# Mutating a nanobody against a carboxymuconolactone decarboxylase-like protein

A surface that mixes charged side chains, exposed backbone and aromatic rings poses a problem of compensation. Covering its nonpolar parts releases water favorably, but each polar group buried along the way needs a new partner. Our target, a bacterial carboxymuconolactone decarboxylase-like domain-containing protein, presents such a surface to a nanobody.

Target sequence: MQEMRSHFGDAADKWIGAIHDIYPEFAKVNVEFPFGELYRRDVVDDKTRELCTVAALTVQGFALPELKVHVKGALNTGSSRAEILEIITQMIAYCGFPAATNALLATKEAFDELDAAS

Starting nanobody: QVQLVESGGGLVQPGGSLRLSCAASGFKLSNRTMNWVRQPPGKGLEWVSGINSGGGKQTYADSVEGRFTIIRDNDKKMVYLQMTSLKTEDTAVYYCARYVPGFFGPVFAHEGQGTQVTVSS

Predicted complex (target, then binder):
């Protein structure tokens, strides 16, 4: 596999470092699957992939730190804040109000973090 | 096989201009958010600018906003960085990178050799 270089935010770097400290093989797979396999595929564009990921993490209900990351990724790939909020609202039908509300609150935190950084 | 080939770097004086080019192959550029990242001497990579797949949303690091313009041409499979009002702190190797959704954060995947930009008196 061609070596990929990456740039993460400070919080993400600490998270990846912690995973690597526990089990380097898990960290390796965590990098190699998305970059070597999944996101090399060209059937859908980046915006679509990120909105689908936001939906999936909303429905899971427990992966709120990861949801915040992918909310920022959805913005970086061209989704508006309104589009992200609509996707989360749609997920009420599939995960109920508690999970969707938690996702909405985490999304507000992600927006606030971006607003504070500008 | 994904390839990103950067060019257009050089030596310029402060206040000068350069246009960097990135030729992309081995993937469908029109589906991808593309970025420029740079590595100043002795420092890590830093993000410079991004442009979504359709070209309608451009983003810039605070340090370059108003001076740099990211442009894409999907038909020619090219991404450009138009740099103006260059400063010595812009000295770096510049890389073209694909956006990749990381499980723990955005990842800017670069595979080219980069192009050197040196800004000095």
């Amino acid at each position: 596999m061609q070596e990929m270089r990456s740039h993460f935010g400070d919080a993400a770097d600490k998270w990846i470092g912690a995973i690597h400290d526990i089990y380097p093989e898990f960290a390796k797979v965590n990098v190699e699957f998305p970059f070597g396999e999944l996101y090399r595929r060209d059937v859908v564009d980046d915006k679509t992939r990120e909105l689908c990921t936001v939906a999936a993490l909303t429905v899971q209900g427990f992966a709120l730190p990861e949801l915040k990351v992918h909310v920022k990724g959805a913005l970086n790939t061209g989704s508006s804040r309104a589009e992200i909020l609509e996707i989360i609202t749609q997920m009420i039908a599939y995960c109920g109000f508690p999970a969707a509300t938690n996702a909405l609150l985490a999304t507000k935190e992600a927006f606030d973090e971006l607003d504070a950084a500008s | 096989q994904v390839q990103l080939v950067e060019s257009g770097g050089g030596l310029v004086q402060p206040g000068g201009s350069l246009r960097l080019s990135c030729a992309a192959s081995g993937f469908k550029l029109s589906n991808r958010t593309m970025n420029w990242v740079r590595q100043p001497p002795g420092k890590g990579l830093e993000w410079v600018s991004g442009i979504n797949s359709g070209g309608g949303k451009q983003t810039y690091a605070d340090s370059v906003e108003g001076r740099f313009t990211i442009i894409r041409d999907n038909d020619k499979k090219m991404v450009y960085l138009q740099m103006t009002s260059l400063k010595t702190e812009d000295t770096a190797v510049y890389y073209c990178a694909r956006y990749v959704p990381g499980f723990f954060g955005p990842v800017f995947a670069h595979e080219g050799q980069g192009t050197q930009v040196t800004v000095s008196s």

All structures and binding effects here come from computation, not experiment. Numbering is sequential along each chain rather than by an antibody scheme. Each step mutates the reference, the best nanobody so far, and residues belong to the nanobody unless marked as the target's.

## Step 1: p.Thr33Ser and p.Gly105Pro

Together, p.Thr33Ser and p.Gly105Pro leave predicted binding about unchanged. Serine, small like threonine, keeps the backbone hydrogen bond to target Asp46 and touches target Thr77. Proline meets target Arg5, Ala12 and Ile16, where glycine makes little contact. However, the pose shifts and Phe103 leaves target Pro34, perhaps offsetting those gains. The starting design remains the reference.

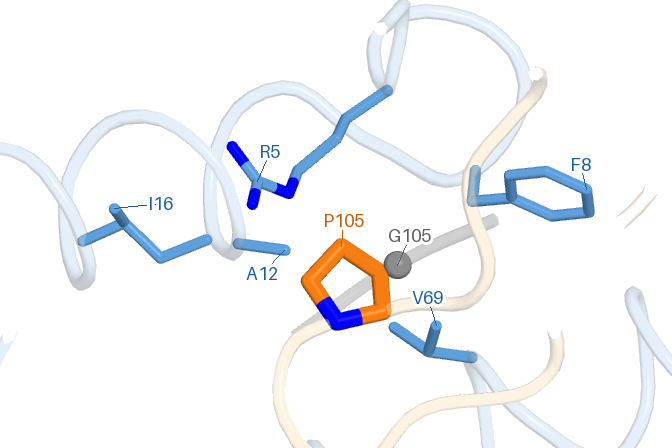
The p.Gly105Pro site, with the old residue gray, the new one orange, and target residues including Arg5, Ala12 and Ile16 blue. In every panel, a dashed line is a polar contact in that particular model; some don't hold up in repeat predictions, and the text doesn't count them.

## Step 2: p.Gly102Gln, p.Pro106Asp, p.Val107Ile and p.Phe108Tyr

This set underperforms in silico. In the reference, Val107 rests against target Phe35, while the other three positions only graze the target. The variant cannot be placed reliably, so contacts do not identify the cause.

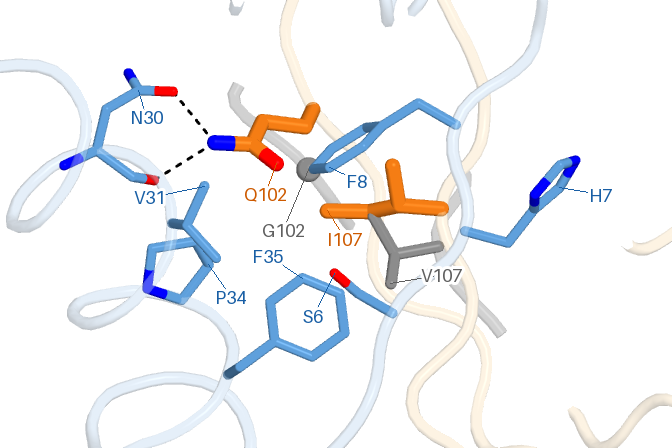
Mutations p.Val107Ile and p.Gly102Gln near target His7, Phe8, Asn30 and Phe35.

## Step 3: p.Thr33Arg and p.Val107Gln

Combining p.Thr33Arg with p.Val107Gln is predicted to diminish binding sharply, and no dependable pose emerges. The backbone of Thr33 bonds to target Asp46, which may leave little room for arginine. Glutamine also puts a polar amide where valine meets the ring of target Phe35. Either could be costly.

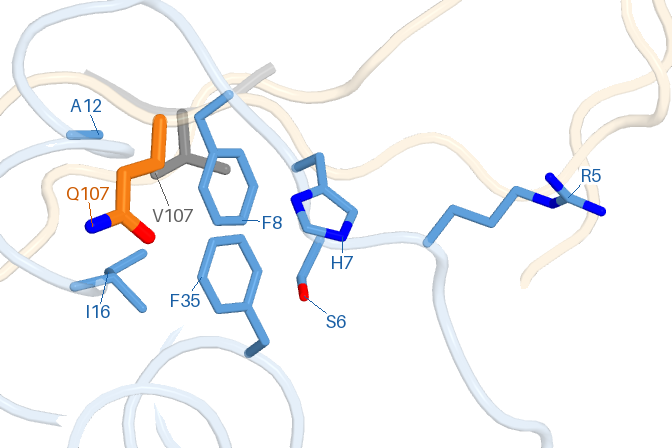
Mutation p.Val107Gln with target His7, Phe8 and Phe35.

## Step 4: p.Tyr99Trp and p.Gly105Leu

The pair is computed to be highly unfavorable. Tyr99 normally hydrogen-bonds to target Glu50 and lies against target Thr77. Tryptophan removes the hydroxyl and enlarges the ring, while leucine adds bulk at a flexible glycine. Without a trustworthy structure, both remain suspects.

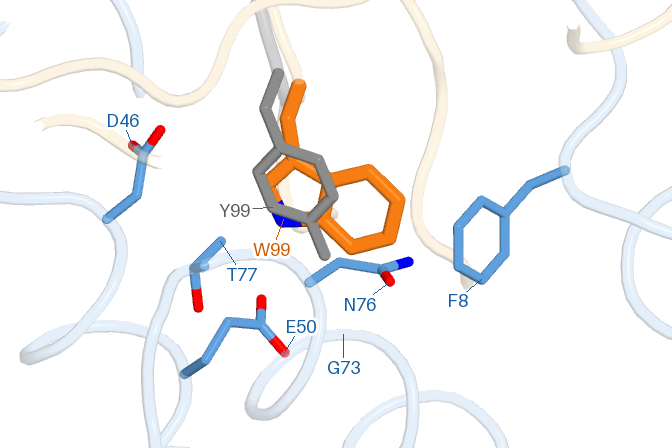
Mutation p.Tyr99Trp among target Asp46, Glu50 and Thr77.

## Step 5: p.Phe104Asn and p.Ala109Phe

These mutations are jointly neutral in silico. Phe104 covers target Trp15, Ile16, Ile19 and Asn30, whereas asparagine reaches only the tryptophan. Meanwhile, Phe109 extends to target Ser6 and Phe35, and Phe108 gains a backbone bond with target His7. Gains may balance losses, and neither mutation is kept.

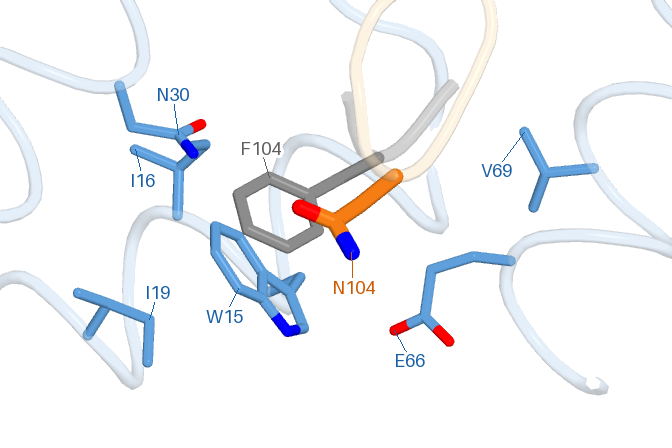
Mutation p.Phe104Asn beside target Trp15, Ile16, Ile19 and Asn30.

## Step 6: p.Asn31Ser, p.Lys57Thr, p.Arg98Tyr and p.Ala109Val

This variant underperforms badly in silico, and its placement is uncertain. Replacing Arg98 should relieve repulsion from target Arg40. Yet Asn31 and Lys57 hydrogen-bond to the target backbone at Asp42 and Leu75, respectively, and their shorter replacements may fail to reach.

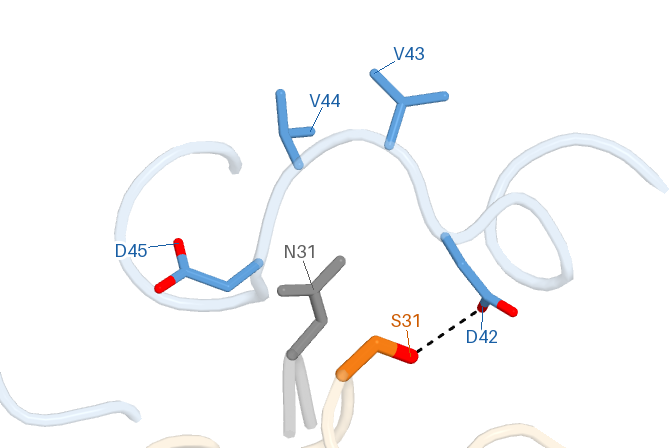
Mutation p.Asn31Ser at the target loop from Asp42 to Asp45.

## Step 7: p.Asn31Arg

Predicted binding holds steady with p.Asn31Arg. Arginine preserves asparagine's contacts with target Asp42, Asp45 and Asp46 and adds a hydrogen bond to the backbone of target Val43. The new bond may only repay the cost of ordering a long side chain. The reference stays.

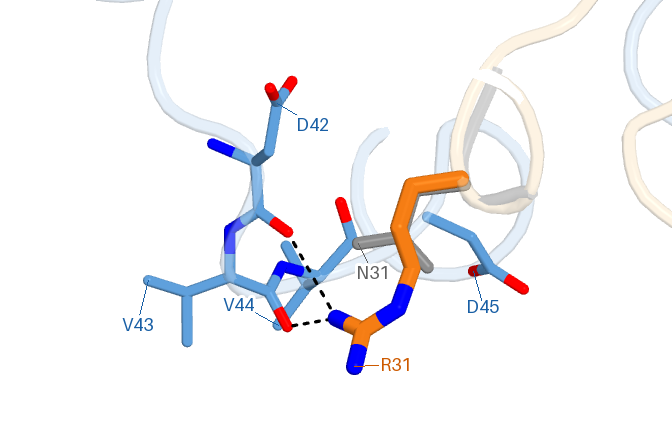
Mutation p.Asn31Arg alongside target Asp42, Val43, Val44 and Asp45.

## Step 8: p.Thr33Lys and p.Gly102Lys

Introducing both lysines is computed to be strongly unfavorable, leaving no credible pose. Lys33 may crowd the backbone contact with target Asp46 despite their opposite charges. Lys102 adds length and charge where glycine only brushes target Val69 and His70.

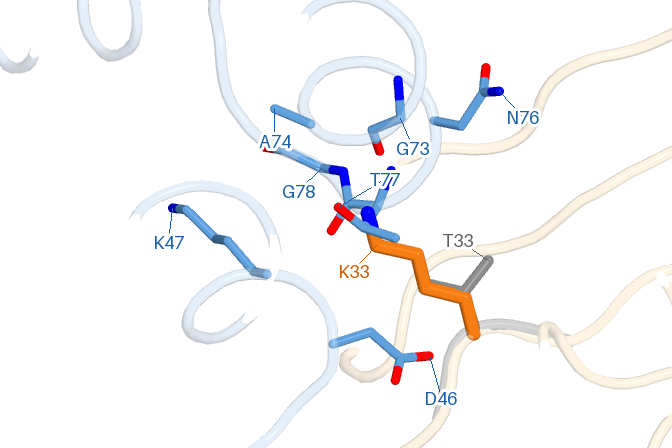
Mutation p.Thr33Lys, overlaid on the reference pose, with target Asp46, Lys47 and Thr77.

## Step 9: p.Phe104Met

On its own, p.Phe104Met matches the reference in silico and is not adopted. Methionine retains target Trp15 but gives up target Ile16, Ile19 and Asn30. As with asparagine earlier, this suggests that the ring's wider coverage is dispensable.

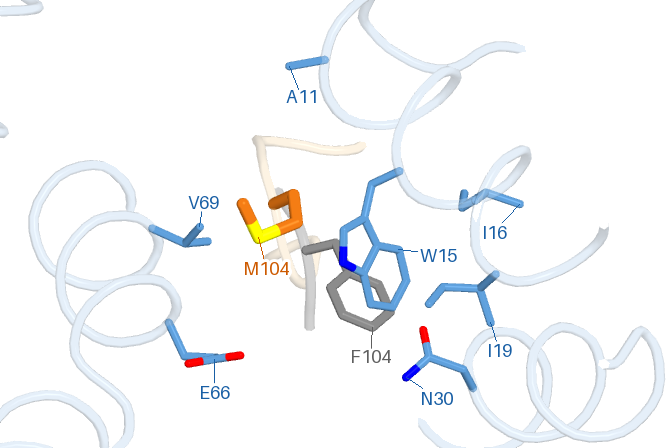
Mutation p.Phe104Met facing target Trp15, Ile16 and Ile19.

## Step 10: p.Val107Thr and p.Phe108Tyr

Pairing p.Val107Thr with p.Phe108Tyr is predicted to boost binding. Threonine keeps valine's contact with target Phe35 and adds target His7 and Phe8. Whereas Phe108 skims the surface, Tyr108 lies against target Phe8 and bonds with it backbone to backbone. His110 also meets target Ser6. Closer pairing with this target strand plausibly explains the gain, and both mutations enter the reference.

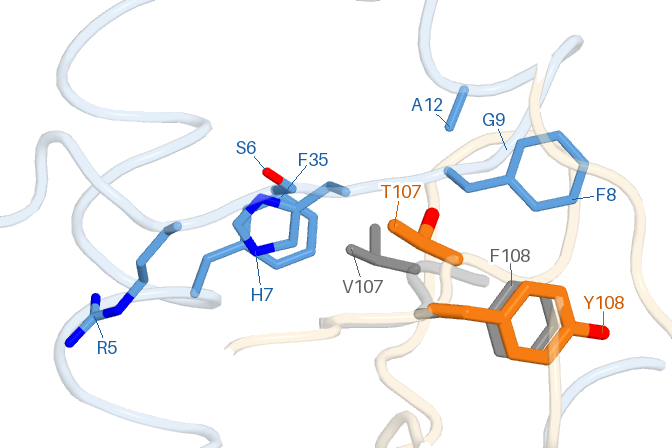
Mutations p.Val107Thr and p.Phe108Tyr with target Ser6, His7, Phe8 and Phe35.

## Step 11: p.Tyr108Phe

The reversion p.Tyr108Phe underperforms the new reference in silico. The ring still touches target Phe8, but its backbone bond moves to target Ser6, which His110 no longer contacts. This isolates a contribution from tyrosine. Its hydroxyl may favor a better strand alignment, although no direct partner for it is evident.

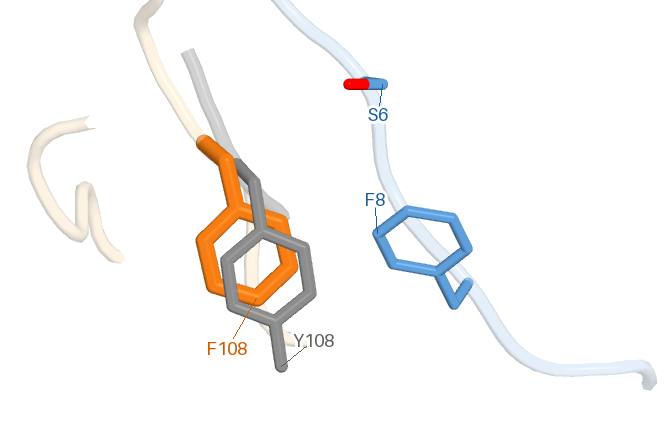
Mutation p.Tyr108Phe next to target Ser6 and Phe8.

## Step 12: p.Lys28Ser, p.Asn52His, p.Phe104Tyr and p.Gly105Leu

This combination is computed to be unfavorable. It alters the residues touching target Asp42, Gly78 and Trp15, and again replaces Gly105 with leucine. The modelled complex is too uncertain to tell which change matters.

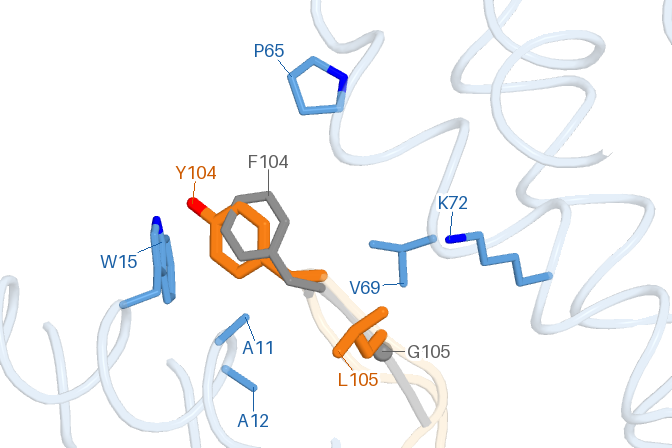
Mutations p.Phe104Tyr and p.Gly105Leu near target Ala12, Trp15 and Val69.

## Step 13: p.Thr33Phe and p.Tyr108Glu

Together these are predicted to diminish binding greatly, and the pose is unresolved. Phenylalanine may be too large for threonine's place beside target Asp46 and Thr77. Glutamate, for its part, offers target Phe8 a charge in place of an aromatic partner.

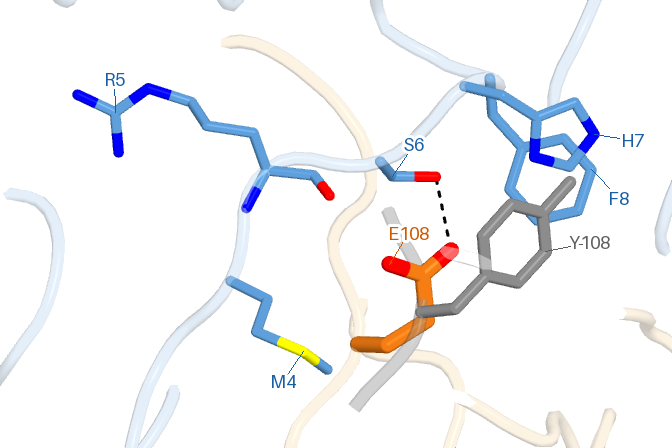
Mutation p.Tyr108Glu along target residues Met4 to Phe8.

## Step 14: p.Thr33Lys and p.Phe104Tyr

In silico, this pair underperforms by a wide margin and yields no reliable complex. Tyrosine could disturb the contact of Phe104 with target Trp15. Still, every variant with a large residue at position 33 fares very poorly, which suggests crowding, though none tests it alone.

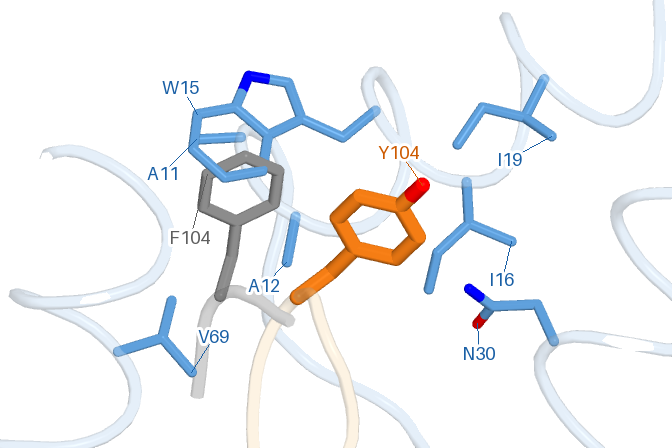
Mutation p.Phe104Tyr with target Trp15, Ile16, Ile19 and Asn30.

## Step 15: p.Tyr108Val

The mutation p.Tyr108Val is computed to be unfavorable. Valine loses tyrosine's packing and backbone bond with target Phe8 and merely grazes target Glu3 and Met4. Leu45 also parts from target Phe8, and His110 from target Ser6. Hydrophobicity alone seems insufficient to hold this strand.

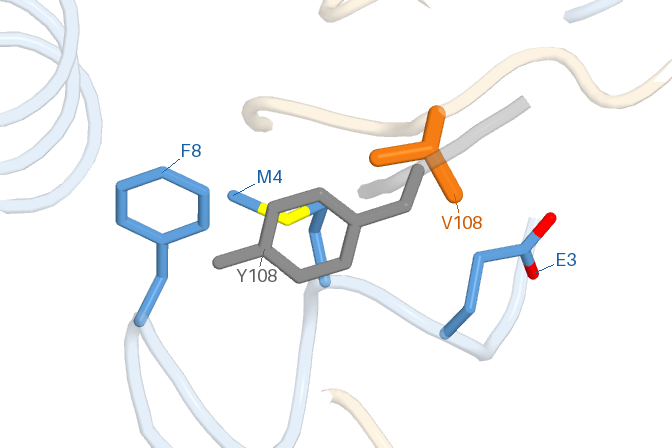
Mutation p.Tyr108Val with target Glu3, Met4 and Phe8.

## Step 16: p.Asn52Tyr and p.Pro106Glu

These mutations are predicted to diminish binding. Asn52 touches only target Gly78, while tyrosine also covers target Asn76 and Thr77 and bonds to the backbone of target Leu75. But Lys57 loses its bond to that same backbone, and Leu45 and Thr107 lose target Phe8 and His7, respectively. Glu106 makes little contact, and removing proline may loosen the loop. Local gains can come with losses elsewhere.

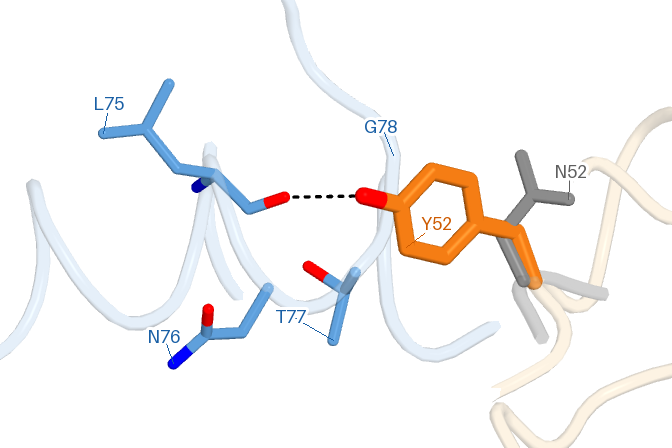
Mutation p.Asn52Tyr beside target Leu75 through Gly78.

## Step 17: p.Gly102Tyr

The p.Gly102Tyr variant outperforms the reference in silico and replaces it. Glycine scarcely reaches the target, but tyrosine nestles among target Ala12, Ile16, Pro34 and Phe35 and hydrogen-bonds to target Asn30. The backbone of Phe103 also gains a bond to target His70. A ring with a polar tip appears to suit this largely nonpolar hollow, perhaps better than the flexible glutamine and lysine tried in combinations earlier.

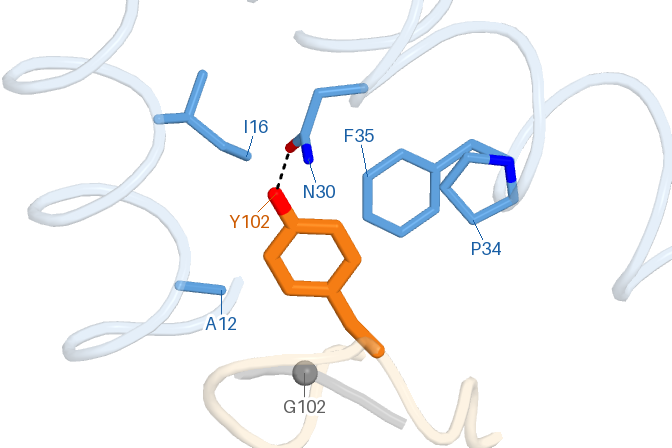
Mutation p.Gly102Tyr among target Ala12, Ile16, Asn30, Pro34 and Phe35.

## Step 18: p.Asn31Arg, p.Val100Ile, p.Thr107Val and p.Ala109Glu

This set is predicted to boost binding and is kept. Where alanine simply touches target His7, Glu109 adds a hydrogen bond to it and a salt bridge to target Arg40. Arg31 again reaches the backbone of target Val43, and Ile100 retains target Phe35 and Tyr39. Val107 keeps target Phe35 while trading target Phe8 for His7. The new charge pair is an attractive explanation, especially as p.Asn31Arg is neutral in step 7, but no mutation can be credited individually.

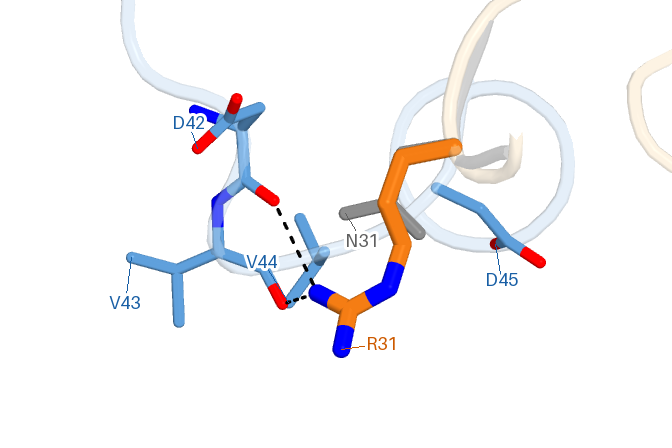
Mutation p.Asn31Arg against target Asp42, Val43, Val44 and Asp45.

## The resulting design

The best design comes from step 18 and far outperforms the start in silico. It carries p.Asn31Arg, p.Val100Ile, p.Gly102Tyr, p.Phe108Tyr and p.Ala109Glu, with position 107 back to valine.

Final nanobody: QVQLVESGGGLVQPGGSLRLSCAASGFKLSRRTMNWVRQPPGKGLEWVSGINSGGGKQTYADSVEGRFTIIRDNDKKMVYLQMTSLKTEDTAVYYCARYIPYFFGPVYEHEGQGTQVTVSS

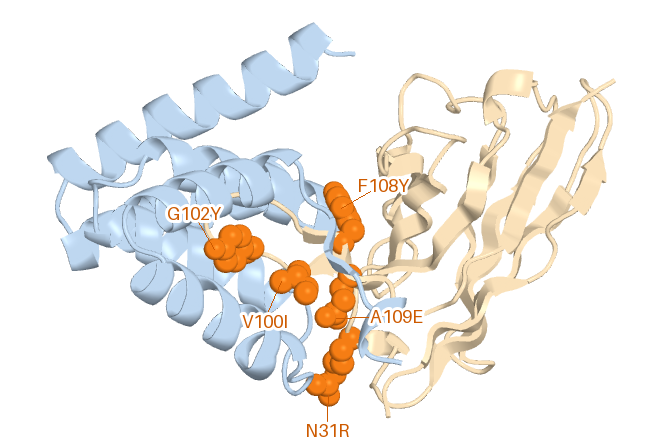
The final complex, with the target pale blue, the nanobody pale orange, and side chains that differ from the start as orange spheres.

## What this target wants from a binder

The predictions most clearly favor tyrosine at nanobody positions 102 and 108, one filling the hollow by target Asn30 and Phe35, the other pairing with the strand at target Phe8. Around them, they favor branched side chains at 100 and 107 against target Phe35 and, less certainly, glutamate at 109 facing target His7 and Arg40.

On the acidic side, the modelled interface rests on asparagine or arginine at 31 bonding to the target backbone, Arg32 and a small residue at 33 engaging target Asp46, and Tyr99 bonding to target Glu50. Position 104 is more tolerant, with phenylalanine or methionine serving against target Trp15.

The predictions argue against bulk at 33 and against replacing Tyr108. With weaker evidence, drawn only from combined mutations, they also discourage tryptophan at 99, long flexible polar side chains at 102, leucine at 105 and acidic replacements for Pro106.